Mutating an antibody Fv against the toxin RelE

A lone tryptophan, on a strand near the amino terminus, marked the site that an antibody Fv was modelled to cover, along with parts of the neighbouring helices. The target was RelE, the toxin of a bacterial addiction module. All structures and effects described here were computed, and none was confirmed by experiment.

Target sequence: MLKPIIWIGSSLKDLKEFPKEVQREFGYALCQAQMNKKHHRTNPLKGFDGVMEIVSDYDKDTYRGIYTYKLGVNIYVLHTFKKKSKKGIKTPKEEIEVIKQRLKRAKEIAEGK

Starting Fv: VH: QVQLVQSGAEVKKPGASVKVSCKASGYGVEYFEIHWVRQAPGQGLEWIGKIFIGNGATHFNQKFEDRATLTVDRSTSTVYMELSSLRSEDTAVYYCAKSSVLFEFYWGQGTTVTVSS VL: DIQMTQSPSSLSASVGDRVTITCRTSGNIDGQLAWYQQKPGKAPKLLIYNADLLEDAVPSRFSGSGSGTDYTLTISSLQPEDFATYYCQHQLGVDYTFGGGTKVEIK

Residues were numbered sequentially along each chain, not by an antibody convention. Each design was made from, and compared with, the best one so far, called the reference.

Predicted binding after light-chain G93->Q was about the same as for the starting Fv. Glycine only grazed target P4, and the longer glutamine did no more. A salt bridge appeared elsewhere, between heavy-chain E104 and target K16, without evident benefit.

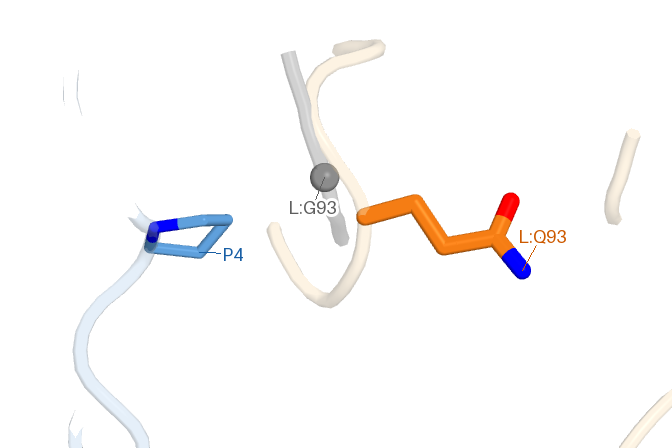
Light-chain G93->Q beside target P4, with the old side chain gray, the new one orange and target residues blue. These views use one predicted model apiece and draw its polar contacts as dashes; the text counts only contacts that most of the models share.

Computed affinity after light-chain Q91->N was essentially unchanged. Neither amide kept a steady contact with the target, so shortening the side chain probably had little to disturb.

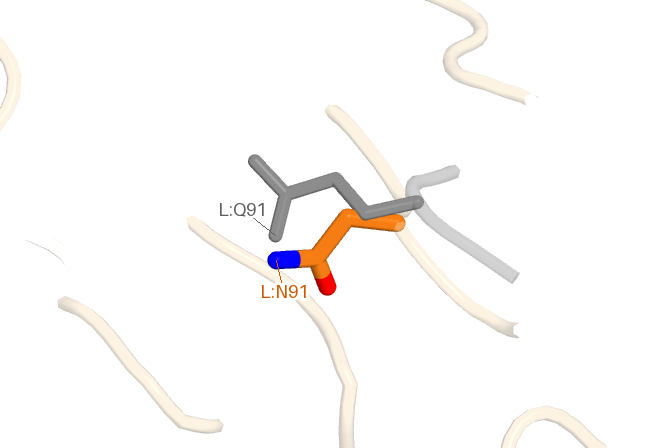
Light-chain Q91->N, with no target residue near enough to draw.

Heavy-chain F52->L moved predicted binding in neither direction. The phenylalanine in CDR-H2 lay against target L2, C31 and M35, and leucine kept this hydrophobic patch except for C31. Contacts gained elsewhere, including salt bridges to target K16 and K20, may have offset that loss.

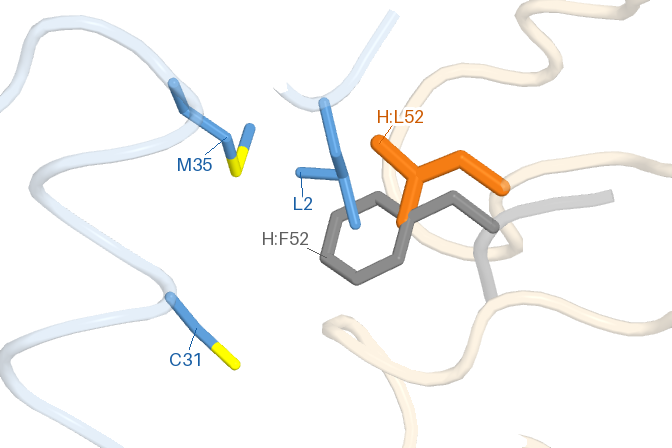
Heavy-chain F52->L with target L2, C31 and M35.

With heavy-chain Y27->L, the Fv was modelled as an equally tight partner. Both side chains rested against target R24, suggesting that this CDR-H1 contact did not require an aromatic ring.

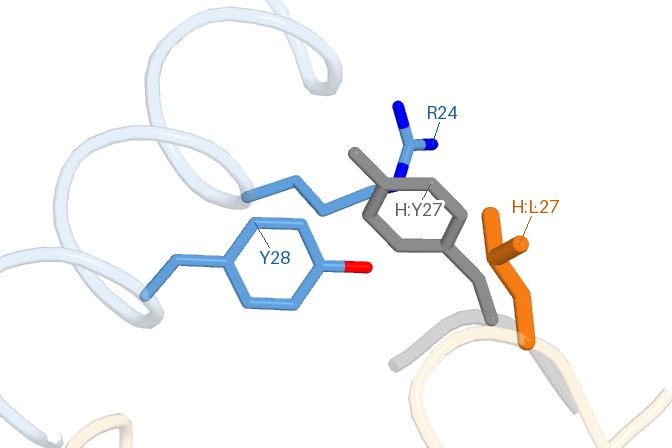
Heavy-chain Y27->L with target R24 and Y28.

Carrying heavy-chain A57->L, the Fv was expected to bind like the reference. Alanine in CDR-H2 just brushed target M1, and leucine's extra bulk made the contact no firmer.

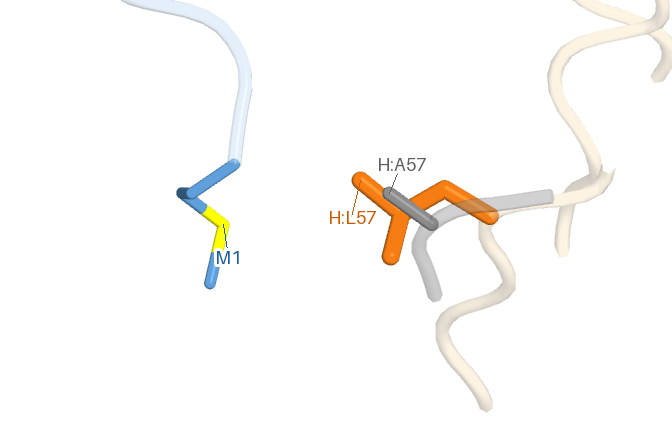
Heavy-chain A57->L with target M1.

For heavy-chain L102->E, the computed binding outlook was strongly negative. This CDR-H3 leucine had nestled against target W7 and Q23, with a backbone hydrogen bond to K16. The mutant could not be placed reliably, so its contacts were unknown. A plausible cause was the cost of stripping water from a carboxylate to seat it beside the tryptophan.

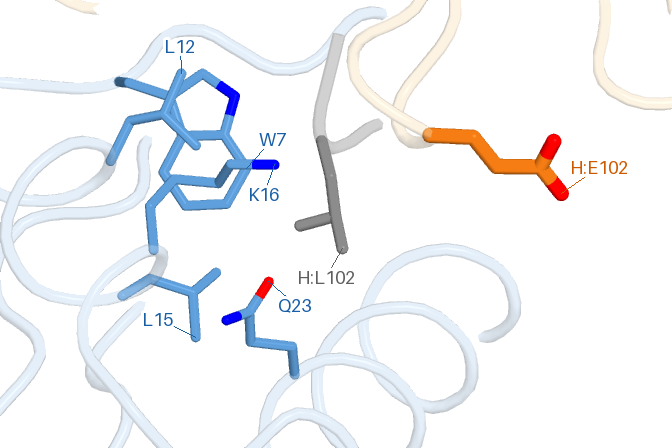
Heavy-chain L102->E with target W7, L12, L15, K16 and Q23.

Predicted binding after heavy-chain F52->Y was about the same. Tyrosine still lay against target L2 but exchanged the C31 and M35 contacts for a hydrogen bond to Q34, apparently an even trade.

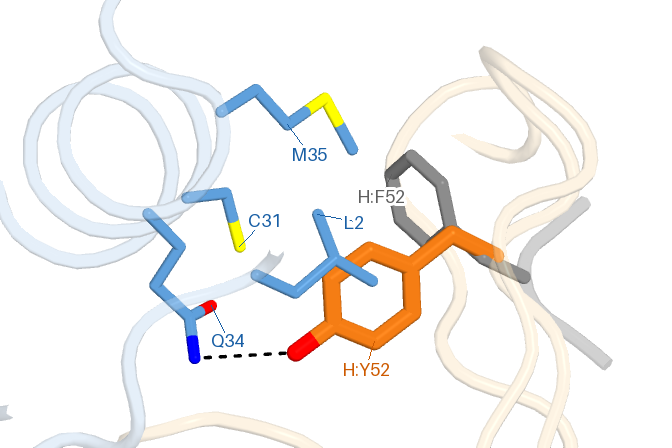
Heavy-chain F52->Y with target L2, C31, Q34 and M35.

Modelled affinity after heavy-chain A57->D was little changed. Where alanine had only skimmed target M1, aspartate formed a hydrogen bond to its backbone, and heavy-chain L102 also reached target G27. Hydrogen bonds often just replace bonds to water, which may explain the result. The starting Fv remained the reference.

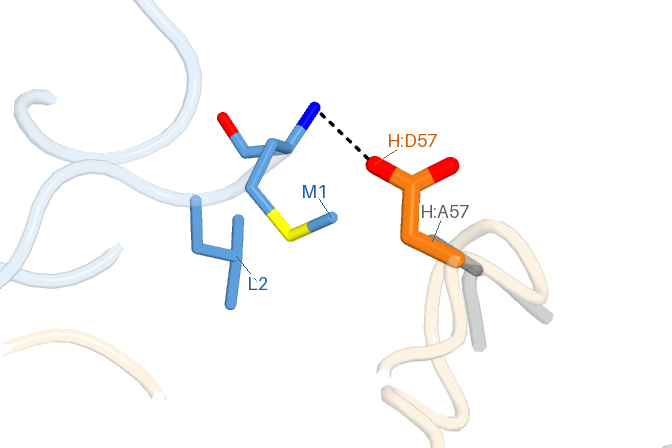
Heavy-chain A57->D with target M1 and L2.

Light-chain D30->Y moved predicted binding sharply upward. Both residues at this CDR-L1 position touched target I109, but a broad aromatic ring probably suited that hydrophobic side chain better than a small charged group. Elsewhere, light-chain Q32 gained a hydrogen bond to the backbone of target I5, and heavy-chain E104 a salt bridge to target K16. This design became the reference.

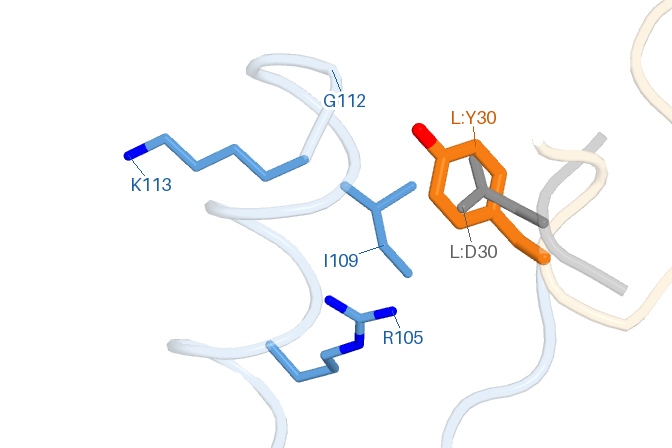
Light-chain D30->Y with target R105, I109, G112 and K113.

With heavy-chain A57->D and light-chain N28->L together, the Fv was predicted to be a tighter partner. Aspartate turned alanine's faint contact with target M1 into packing and a hydrogen bond to its backbone. In CDR-L1, leucine lightly touched target G112 and K113, where asparagine had made no lasting contact. The aspartate had been neutral in an earlier background and the leucine was never tried alone, so neither could be credited separately. Both entered the reference.

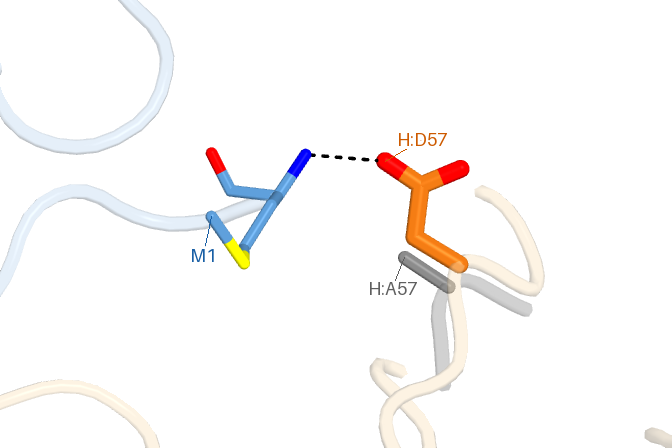
Heavy-chain A57->D with target M1.

Carrying heavy-chain D57->E and light-chain Y30->R, the Fv was expected to bind far worse than the reference. Glutamate preserved the aspartate's contacts with target M1, although light-chain V94 lost its own. The tyrosine had by now been lying against target I109 and K113, whereas arginine kept only I109 and brought a positive charge close to target R105. The arginine was thus the likelier cause, though it was not isolated.

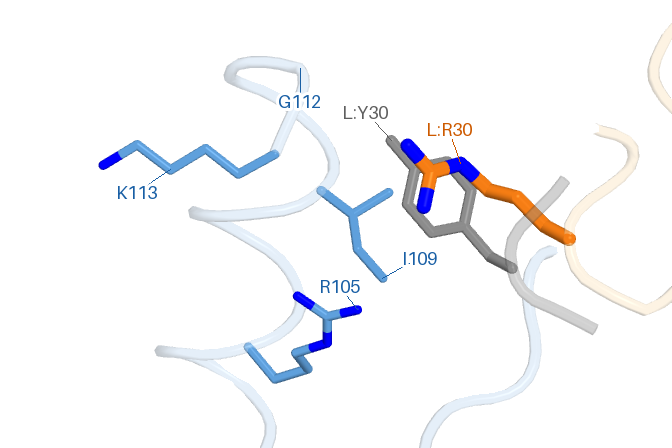
Light-chain Y30->R with target R105, I109, G112 and K113.

For heavy-chain F103->H with light-chain Y30->R, the predicted binding outlook was strongly negative. The CDR-H3 phenylalanine had spanned target W7 and L12, while the smaller, more polar histidine met only L12. Arginine again kept target I109 and lost K113, and heavy-chain D57 stopped packing against target M1. No close approach to target R105 was noted this time, so repulsion alone seemed unlikely to explain both arginine designs. Poorer packing at either mutated position could have contributed.

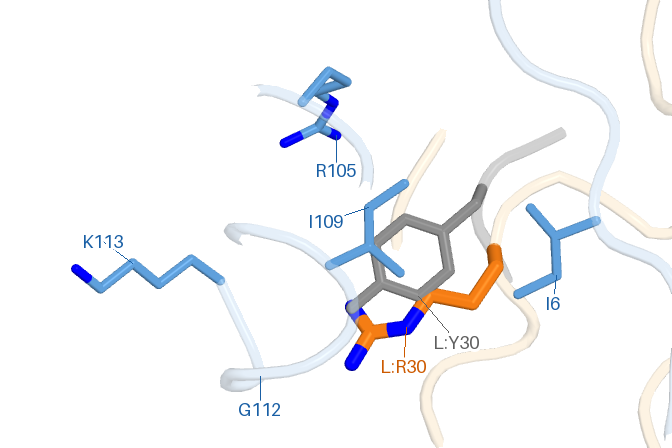
Light-chain Y30->R with target I6, R105, I109, G112 and K113.

Predicted binding after heavy-chain S100->W was stronger. Serine in CDR-H3 had made no steady contact, but tryptophan stretched across target R24, G27 and Y28. A glycine leaves a shallow hollow on a helix, and the flat indole probably helped by covering it. Heavy-chain L102 also gained contact with target G27, while heavy-chain Y31 lost target M35. This design became the reference.

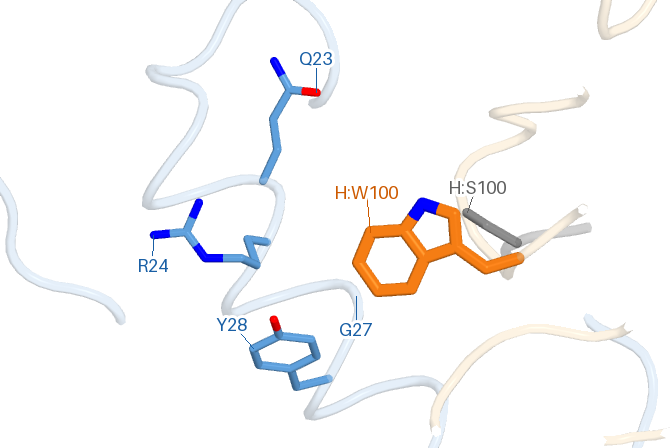
Heavy-chain S100->W with target Q23, R24, G27 and Y28.

Computed affinity after heavy-chain Y31->F and L102->I was about unchanged. Phenylalanine in CDR-H1 lay against target Y28 and C31 just as tyrosine had. Isoleucine lost target G27 but kept W7, Q23 and the backbone hydrogen bond to K16. The pair appeared to preserve the packing that mattered, and the reference stayed as it was.

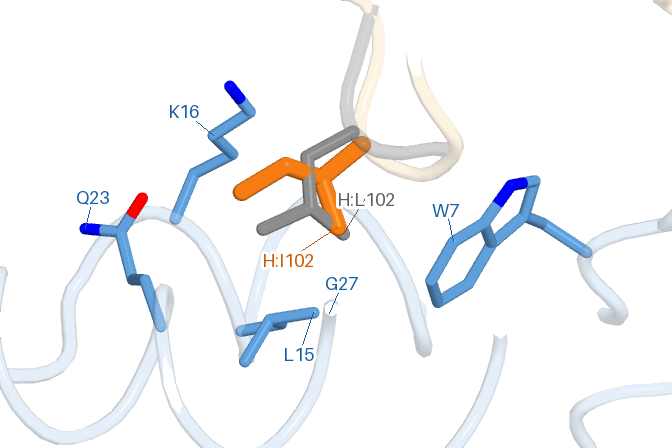
Heavy-chain L102->I with target W7, L15, K16, Q23 and G27.

Heavy-chain L102->Q with light-chain L53->T moved predicted binding downward. Glutamine left the leucine's place by target W7, Q23 and G27 for P4 and I5, where it formed a hydrogen bond to the I5 backbone. Heavy-chain V101 gained contacts with target W7 and C31, consistent with a shifted pose. In CDR-L2, threonine kept target K13 but lost L12. Each mutation replaced a hydrophobic side chain with a polar one, and their effects could not be separated. Neither was kept.

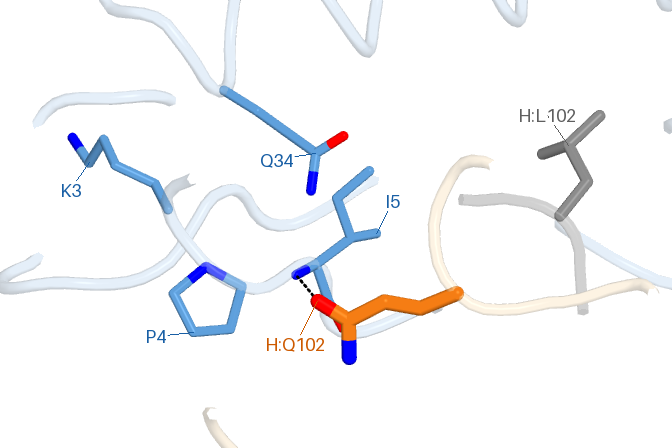
Heavy-chain L102->Q with target K3, P4, I5 and Q34, the old binder superimposed on the new pose.

The best design overall carried light-chain N28->L and D30->Y with heavy-chain A57->D and S100->W. It was predicted to bind far better than the starting Fv, and its interface was modelled with confidence.

Final Fv: VH: QVQLVQSGAEVKKPGASVKVSCKASGYGVEYFEIHWVRQAPGQGLEWIGKIFIGNGDTHFNQKFEDRATLTVDRSTSTVYMELSSLRSEDTAVYYCAKSWVLFEFYWGQGTTVTVSS VL: DIQMTQSPSSLSASVGDRVTITCRTSGLIYGQLAWYQQKPGKAPKLLIYNADLLEDAVPSRFSGSGSGTDYTLTISSLQPEDFATYYCQHQLGVDYTFGGGTKVEIK

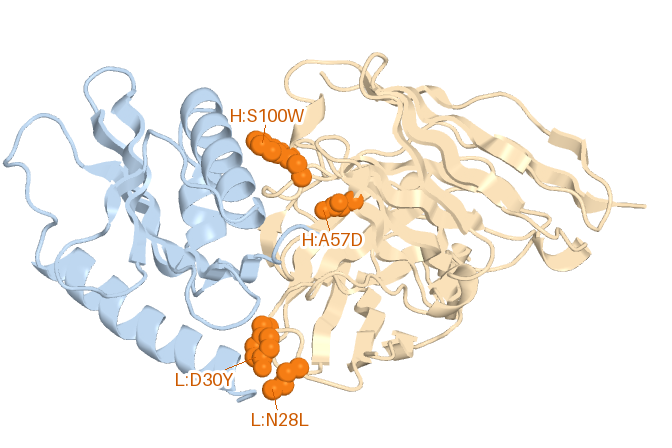
The final complex, with the target pale blue, the binder pale orange and side chains that differ from the start as orange spheres.

The predictions favored a hydrophobic CDR-H3 at the centre of the interface. Heavy-chain W100 covered the target helix around G27, heavy-chain V101 met target I5 and L30, and heavy-chain L102 and F103 flanked target W7. Heavy-chain position 102 did best with a branched nonpolar side chain, leucine or isoleucine. The largest single gain came from tyrosine at light-chain position 30, against target I109.

Around that core, heavy-chain positions 27, 31 and 52 tolerated the other hydrophobic or aromatic side chains tried, and mutations at light-chain positions 91 and 93 made little difference. Heavy-chain D57 and light-chain L28, near the target's two ends, were favored as a pair. The predictions argued against charge at heavy-chain position 102 or light-chain position 30 and, less certainly because the mutations came in pairs, against polar replacements for the side chains facing target W7 and L12.